Mutating an antibody Fv against an Mth938-like domain

The target was the Mth938-like domain-containing protein of Streptomyces subrutilus: MEVEGIAPGKDFVLYPGGGHAWDRAVHGTRHSPGIQPGDVRELLGRGIGVVVLGLGMQRRLHVAPTALELLREAGVRVHADETRAAVGIYPAVAAGPRPVGALFHSTC

The starting Fv, numbered sequentially along each chain, was: VH: EVQLVESGGGLVQPGGSLRLSCAASGFKLIVYEMHWVRQAPGKGLEWVASIDAEMDDTSYADSVKGRFTISADTSKNTAYLQMNSLRAEDTAVYYCARERNLFLGYWGQGTLVTVSS VL: DIQMTQSPSSLSASVGDRVTITCRASQSIDSFLAWYQQKPGKAPKLLIYSASNLQSGVPSRFSGSRSGTDFTLTISSLQPEDFATYYCQQAASSLLTFGQGTKVEIK

Co-folded model of the target and the binder:
Amino acid sequence: MEVEGIAPGKDFVLYPGGGHAWDRAVHGTRHSPGIQPGDVRELLGRGIGVVVLGLGMQRRLHVAPTALELLREAGVRVHADETRAAVGIYPAVAAGPRPVGALFHSTC
Amino acid sequence: EVQLVESGGGLVQPGGSLRLSCAASGFKLIVYEMHWVRQAPGKGLEWVASIDAEMDDTSYADSVKGRFTISADTSKNTAYLQMNSLRAEDTAVYYCARERNLFLGYWGQGTLVTVSS
Amino acid sequence: DIQMTQSPSSLSASVGDRVTITCRASQSIDSFLAWYQQKPGKAPKLLIYSASNLQSGVPSRFSGSRSGTDFTLTISSLQPEDFATYYCQQAASSLLTFGQGTKVEIK
């Protein structure tokens, strides 16, 4: 299963009508505490209502409590799983009524 | 309920200094970007500075860079704007604002800074 | 810096009129644009975010749209409480900028 723009060993940001490479160094994102508020701010600014988080093929990437609070306060529905499973559900979520965003971590 | 309360405004001479405070309640300041926006009397809005307190990441408008410093004390849930080398053109109402969906969704009441001889 | 050119600088309209305010960005800002309303003596209030998303609690007569770098705020049927100054603001850069404002006066 492929999502457009996803290649093995690369990280991605996806949103309605587009996507780009996700540079996790920009916000110092490590496996722990994980995804940072800065990582999700772009998606929030694009007006997404649901986010799909691919936490690596071994699910070693976490989500920082501060990022979860930012998403919760914005009313964004969160789907988080290991990346292959997260990629697998993305088309169904994207077909739904809420604008979808994603952060996919393609390695461990 | 999200609330932002600015304080520390007043009359100051050119070349002087002043420190503004923005006391936040109803949310944890470390989660959200905080901003200062000013409005000179009868004029439009001008963004001044922002901070991500968790990353200690700051940005400044060119008009204030090198003179103003934004900071945060997360233990007091308070943001600050240190203003040095003040000029007459810095006269404005200064608003504190918090991000909401990347944009400025919550604002304080403003505090007036007057720079005059 | 990304400059936001807002027009008109002021307008007068009657209750019930359709009012349109525009902003043009000096470069692509994608959909990273907000509209604010400010009444005299008050802080600004966020109306529209992400170019077209209506902020919670804002009346449905307000709407926003985008065509390239041109952005439009529309008030479909102007009400007496809509007397205010309106500002656009971009957040595509960490250096935020506002348009110069549009003062809307009720005839």

All structures and binding outcomes here came from computed predictions of the interface, not from measurements.

Step 1 tried heavy M55F/heavy Y106D/light D30L. Heavy Met55 grazed the target's His27 and Gln36, heavy Tyr106 hydrogen-bonded to its Glu73, and light Asp30 formed a salt bridge with its Arg46. Adding these mutations was predicted to make binding far weaker, and the model could not place the Fv reliably. Losing a salt bridge while putting an acid near Glu73 may have been responsible.

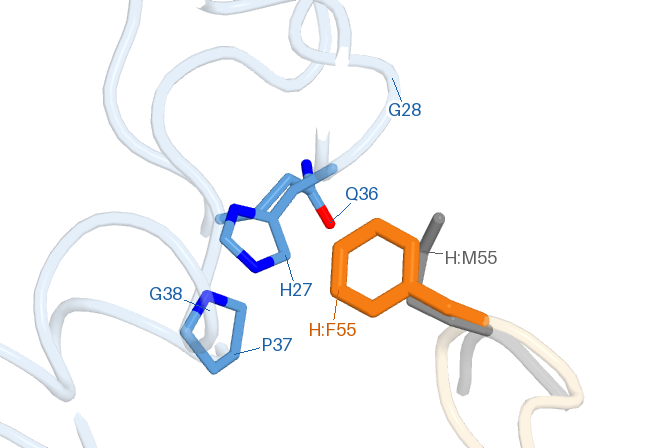
Heavy M55F laid onto the parent pose near target His27 and Gln36, with the old side chain gray, the new one orange and target residues blue. These views use one predicted model apiece and draw its polar contacts as dashes; the description keeps to bonds found in a majority of the models.

Step 2, again from the starting sequence, was heavy M55S/light S50H. Besides the marginal Met55, this replaced light Ser50, which lay against target Arg46 and hydrogen-bonded to the backbone of Gly45 and Gly47. Predicted affinity was flagged as sharply down, with no dependable pose. A histidine ring may have been too large to sit so near the target's main chain.

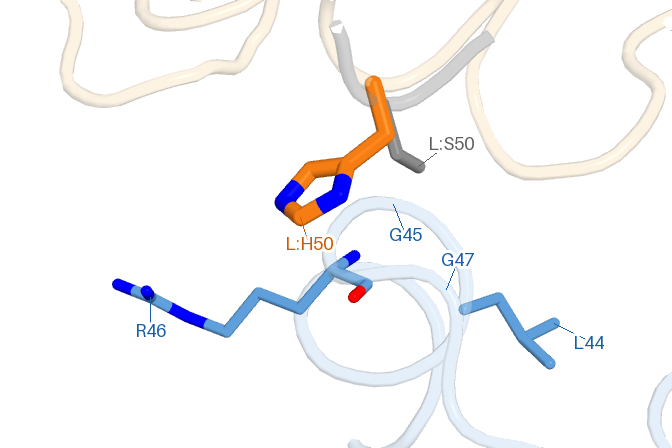
Light S50H beside target Gly45, Arg46 and Gly47.

Step 3 combined heavy I30L/heavy L102P/light S50I. Heavy Ile30 brushed target Thr66, heavy Leu102 rested on Gly45, and light Ser50 bonded to the nearby backbone. The prediction read as a large loss in affinity and left the docking uncertain. Isoleucine has no hydroxyl to replace serine's, and proline could have distorted CDR-H3.

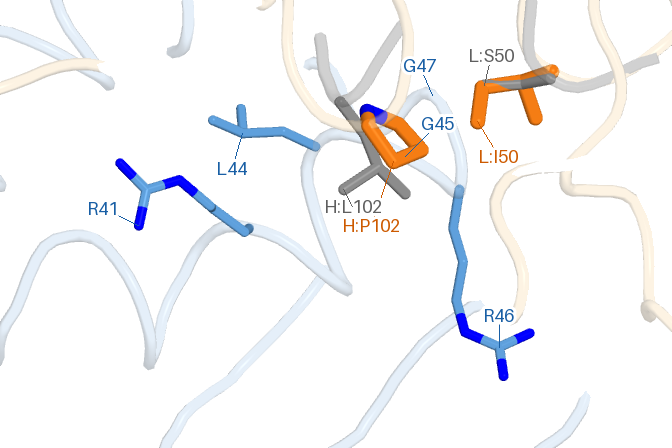
Light S50I and heavy L102P laid onto the parent pose near target Leu44 through Gly47.

Step 4 was heavy D52S/heavy R98Y/light S50D. Heavy Asp52 and Arg98 formed salt bridges with target Arg41 and Glu73 respectively, while light Ser50 held the backbone flanking Arg46. Modelled against the target, the variant lost much of its affinity and found no convincing position. Removing two charge pairs was a plausible cause, and an aspartate near Arg46 evidently did not compensate.

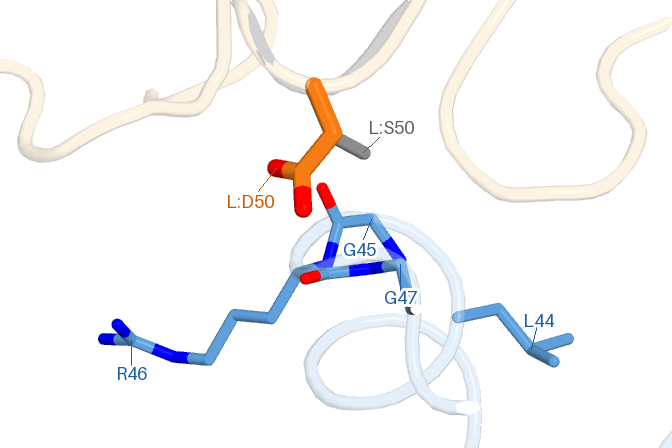
Light S50D laid onto the parent pose beside target Gly45, Arg46 and Gly47.

Step 5 paired heavy N101V/light S50Y. Heavy Asn101 only skimmed target Leu44, Gly45 and Ala74, whereas light Ser50 bonded to Gly45 and Gly47. The complex was predicted to be much looser than with the parent sequence, and its geometry was unresolved. Tyrosine has a hydroxyl, but probably carried it too far out to imitate serine.

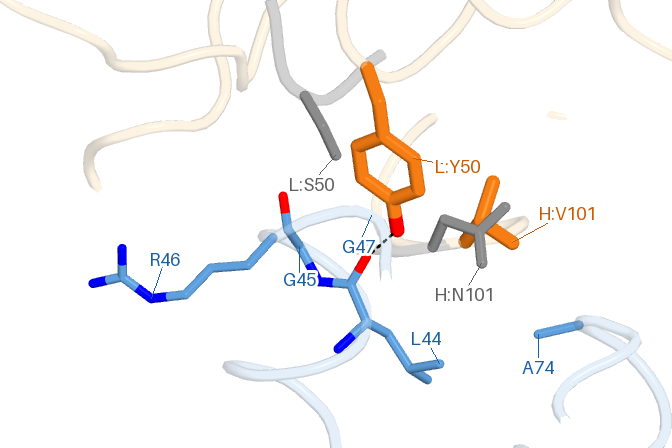
Light S50Y and heavy N101V near target Leu44, Gly45, Gly47 and Ala74.

Step 6 introduced heavy V31I/N101D/Y106T. Val31 sat against target Thr66, Glu69 and Leu70 and made a backbone hydrogen bond to Arg41; Asn101 was at the edge of contact, and Tyr106 bonded to Glu73. In the model, these mutations appeared to impair binding severely, leaving no trustworthy pose. Threonine was probably too short to reach Glu73, and isoleucine may have crowded a snug site.

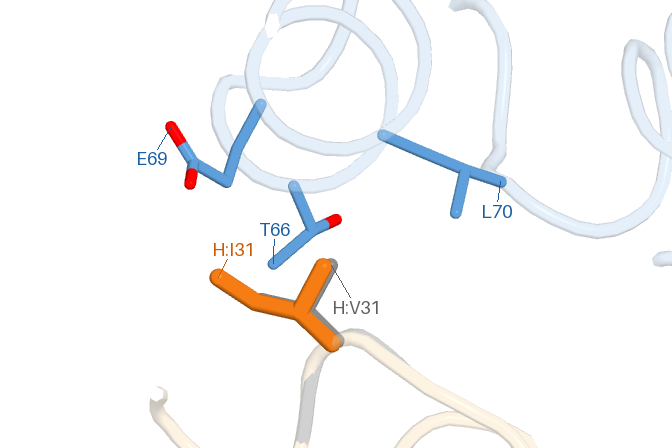
Heavy V31I laid onto the parent pose against target Thr66, Glu69 and Leu70.

Step 7 was heavy Y32D/L102R. Tyr32 lay across target Leu70 and Glu73, and Leu102 covered Gly45. Adding the pair was expected to weaken binding greatly, and no clear binding mode emerged. Both mutations put charges where uncharged side chains had packed, perhaps provoking repulsion from target Glu73 and Arg41.

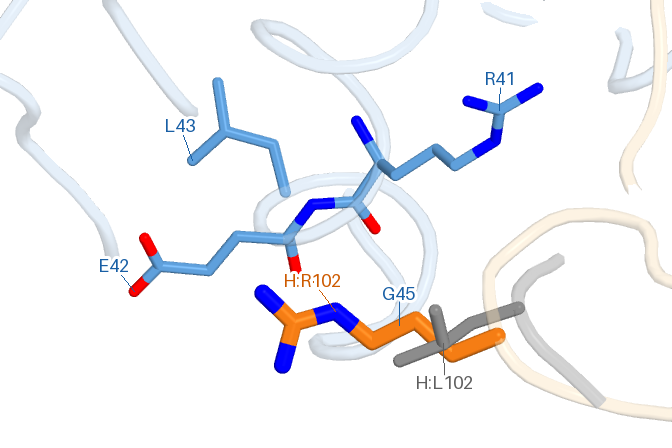
Heavy L102R laid onto the parent pose near target Arg41, Glu42 and Gly45.

Step 8 tried heavy Y32G/R98K/L102E, replacing the ring on target Leu70 and Glu73, the salt bridge to Glu73 and the leucine on Gly45. Computed affinity went far down, and the placement was unreliable. Lysine kept the positive charge, so lost packing seemed the likelier cause. A glycine on a target helix exposes a flat patch that tends to suit a nonpolar neighbour better than either charge.

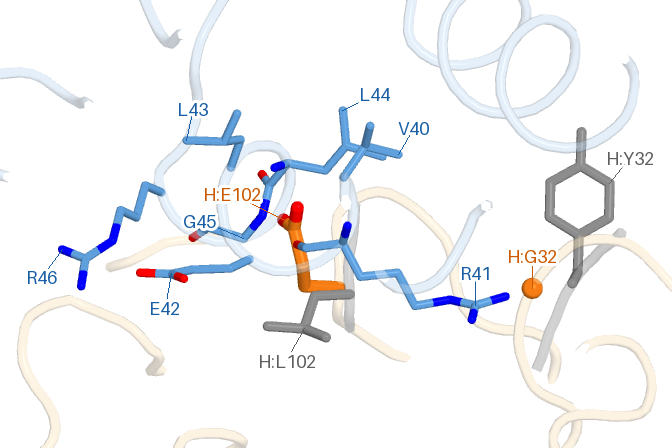
Heavy L102E and Y32G laid onto the parent pose, with target Val40 through Arg46.

Step 9 combined heavy F103V/light F32R/light S50Y. Heavy Phe103 just reached target Gly45, light Phe32 spread over Glu42, Gly45 and Arg46, and light Ser50 bonded to the adjoining backbone. The likely result, by prediction, was a steep drop in affinity, without a settled pose. Arginine gave up the ring's packing and may have repelled Arg46, though tyrosine could again have crowded Ser50's site.

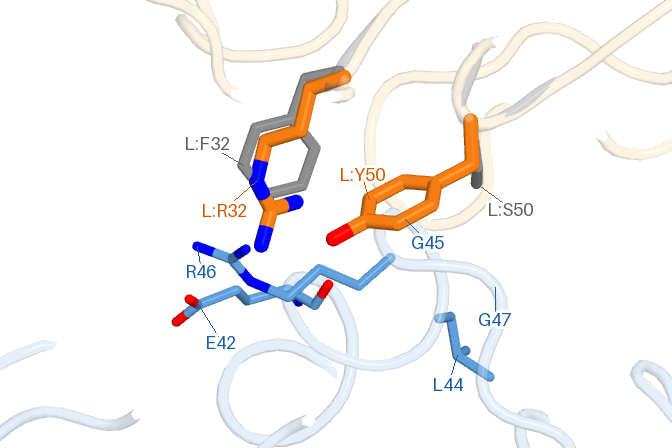
Light S50Y and F32R near target Glu42, Gly45, Arg46 and Gly47.

Step 10 was heavy E54Y/N101R. Glu54 touched and hydrogen-bonded to target Thr66, and Asn101 made only glancing contact with Leu44, Gly45 and Ala74. Modelled against the target, this variant gained affinity, and it became the parent sequence.

Heavy Tyr54 traded the hydrogen bond for broader packing on target Gln36, Pro37 and Thr66. Heavy Arg101 settled against Leu44 and Ala74 and hydrogen-bonded to the backbone of Leu44, Ile48 and Ala74. Arginine is long and can donate to several carbonyls at once, which could explain a gain not seen in the variants carrying valine or aspartate here. The unchanged heavy Arg100 also acquired a salt bridge to target Glu73 and a hydrogen bond to its backbone. Neither mutation was tested alone, so the credit was shared.

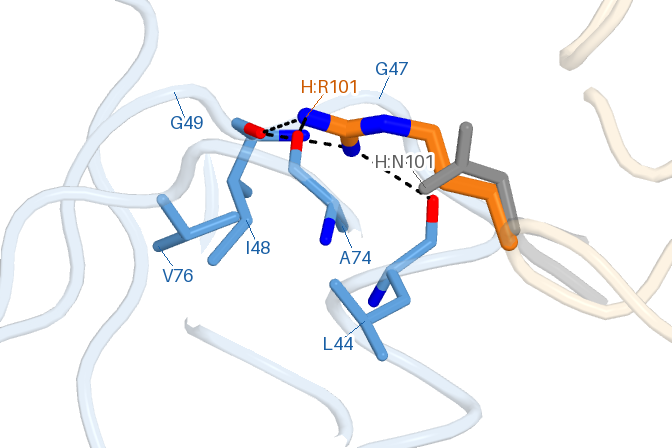
Heavy N101R among target Leu44, Ile48 and Ala74.

Step 11 applied heavy R100Y/R101F to the new parent sequence. Arg100 held target Glu73, and Arg101 bonded to the backbone of Leu44, Ile48 and Ala74. The predicted complex was far looser than the parent's, with no credible arrangement. The rings probably could replace neither the charge pairing nor the multiple hydrogen bonds.

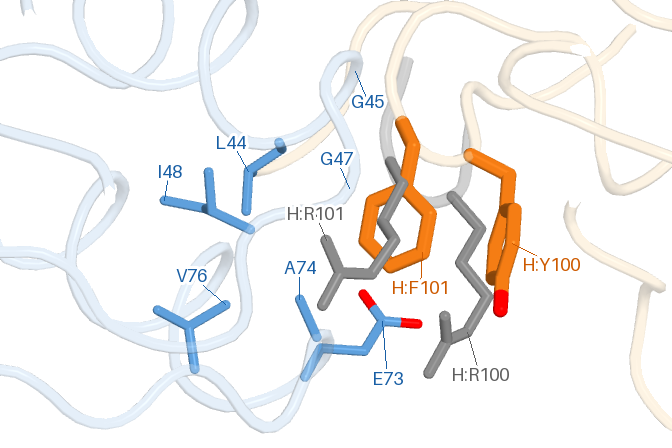
Heavy R101F and R100Y near target Leu44, Ile48, Glu73 and Ala74.

Step 12 was heavy R101F/F103L, changing the arginine bonded to the target backbone and a phenylalanine that scarcely met Gly45. As modelled, it appeared to damage binding badly, and the pose was again uncertain. Heavy Arg100 was retained this time, which pointed toward Arg101's hydrogen bonds mattering in themselves, although F103L may have contributed.

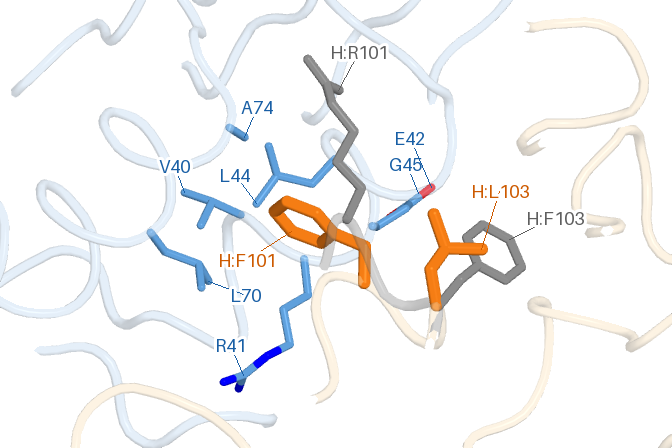
Heavy R101F and F103L laid onto the parent pose near target Leu44, Gly45 and Ala74.

Step 13 tried heavy R100G/L102P. Arg100 gripped the side chain and backbone of target Glu73, and Leu102 lay on Gly45. Adding these mutations was predicted to make binding much weaker, and the Fv could not be docked with confidence. Beyond the lost contacts, a flexible glycine and a rigid proline on either side of heavy Arg101 may have reshaped its loop.

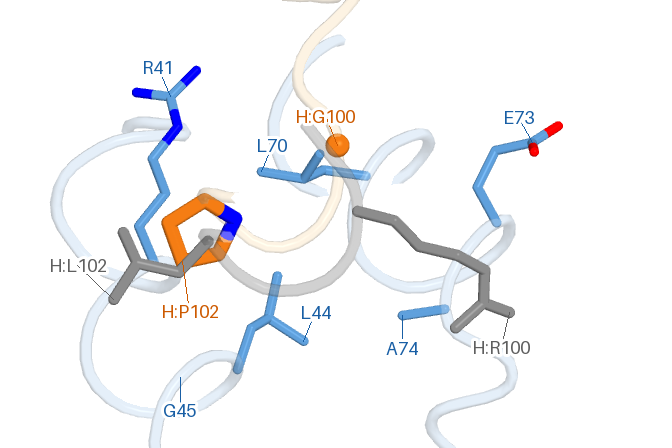
Heavy L102P and R100G near target Gly45, Glu73 and Ala74.

Step 14 was heavy Y32R/Y54R. Tyr32 covered target Leu70 and Glu73, and Tyr54 covered Gln36, Pro37 and Thr66. Predicted affinity was flagged as heavily reduced, with no firm pose. Despite the nearby target glutamates, flexible charged side chains seemed poor substitutes for flat rings on these surfaces.

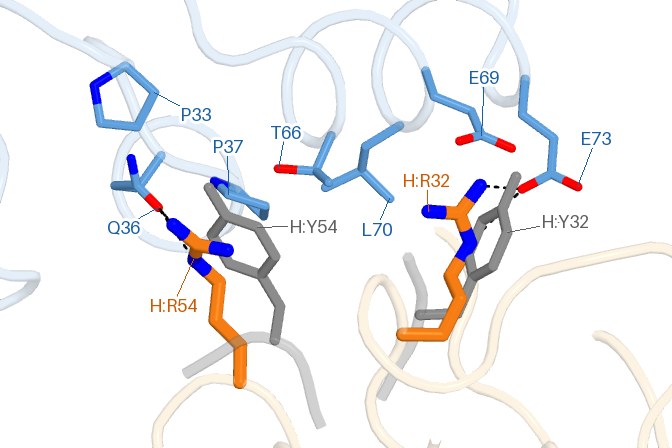
Heavy Y32R and Y54R near target Pro37, Thr66, Leu70 and Glu73.

Step 15 combined heavy Y54F/E99Y/R101Y. Tyr54 rested on the target's Pro37 patch, Glu99 lay against Arg41 in a salt bridge, and Arg101 bonded to the backbone around Leu44. The prediction suggested a major loss of affinity and gave no usable contacts. Y54F kept the ring, so the two lost charged side chains were the stronger suspects.

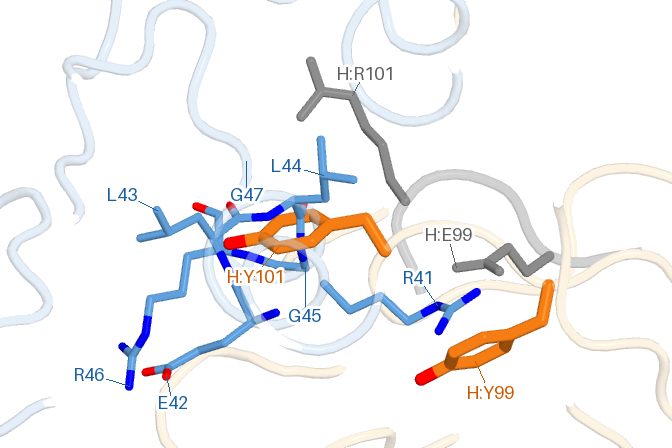
Heavy R101Y and E99Y laid onto the parent pose near target Arg41 through Gly47.

Step 16 tried heavy Y32F/D52Y/Y106F. Tyr32 packed against target Leu70 and Glu73, Asp52 paired with Arg41, and Tyr106 only grazed Glu73 in this parent. Modelled against the target, the variant lost affinity, though less drastically than the earlier losers, and was set aside.

Both phenylalanines kept their predecessors' contacts. Heavy Tyr52 packed against target Pro37 and Arg41 and hydrogen-bonded to Thr66, but the salt bridge was gone. Heavy Val31 also lost its backbone bond to Arg41, and heavy Met55 its packing on His27. The new contacts apparently did not repay the poorer hold on Arg41.

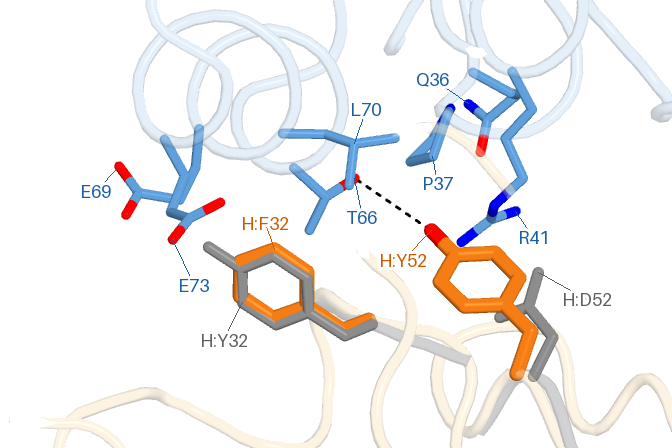
Heavy Y32F and D52Y near target Pro37, Arg41, Thr66, Leu70 and Glu73.

Step 17 was heavy E33Q/heavy M55Q/light S31D. Heavy Glu33 lay against target Arg41 in a salt bridge, heavy Met55 packed on His27, and light Ser31 brushed Gly45 and Arg46. The complex was predicted to be tighter than with the parent sequence, and all three mutations were kept.

Heavy Gln33 still packed on target Arg41 without the salt bridge, a loss perhaps tolerated because heavy Asp52 and Glu99 still paired with that arginine. Heavy Gln55 gained a hydrogen bond to the backbone of His27, which its amide could supply and methionine could not. Light Asp31 only grazed Gly45, so its contacts explained little. The new bond was a plausible source of the gain, but no mutation was isolated.

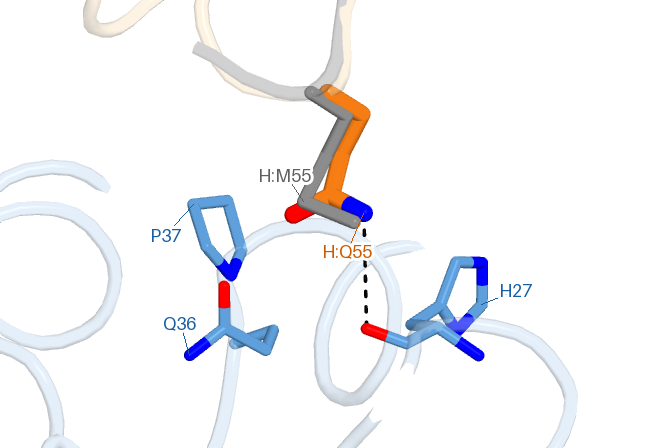
Heavy M55Q beside target His27, Gln36 and Pro37.

The best design carried heavy E33Q/E54Y/M55Q/N101R and light S31D. It had a confidently modelled interface and was predicted to bind far better than the start.

Its sequence was: VH: EVQLVESGGGLVQPGGSLRLSCAASGFKLIVYQMHWVRQAPGKGLEWVASIDAYQDDTSYADSVKGRFTISADTSKNTAYLQMNSLRAEDTAVYYCARERRLFLGYWGQGTLVTVSS VL: DIQMTQSPSSLSASVGDRVTITCRASQSIDDFLAWYQQKPGKAPKLLIYSASNLQSGVPSRFSGSRSGTDFTLTISSLQPEDFATYYCQQAASSLLTFGQGTKVEIK

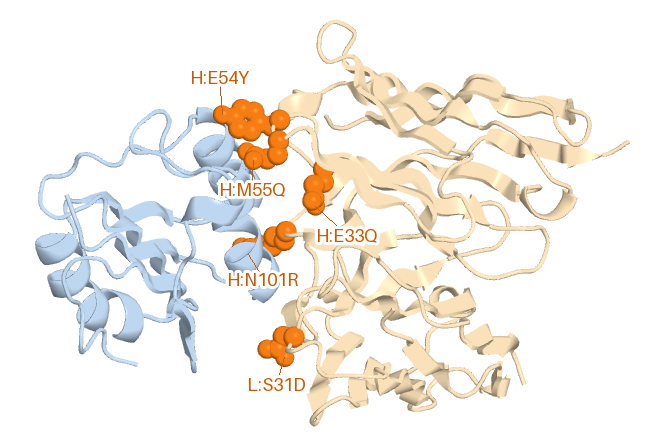
The whole final complex, with the target pale blue, the binder pale orange and side chains that differ from the start as orange spheres.

Overall, the predictions favored complementary charges at three target residues. Arg41 paired with heavy Asp52 and Glu99, while neutral glutamine sufficed at heavy 33. Arg46 paired with light Asp30, and Glu73 with heavy Arg98 and Arg100, helped by a hydrogen bond from heavy Tyr106. They also favored donors for the target's exposed backbone: a long arginine at heavy 101 for Leu44, Ile48 and Ala74, a small serine at light 50 for Gly45 and Gly47, and glutamine at heavy 55 for His27.

Around these, the favored side chains were nonpolar or aromatic: heavy Leu102, heavy Phe103 and light Phe32 over target Gly45, heavy Val31 and Tyr32 along Glu69 and Leu70, and heavy Tyr54 on Pro37 and Thr66. The predictions argued against enlarging light Ser50, putting charges or proline at heavy 102, removing the ring at heavy 32, and trading the key arginines or acids for aromatics. Every mutation came with others, so these position-by-position preferences remained inferences.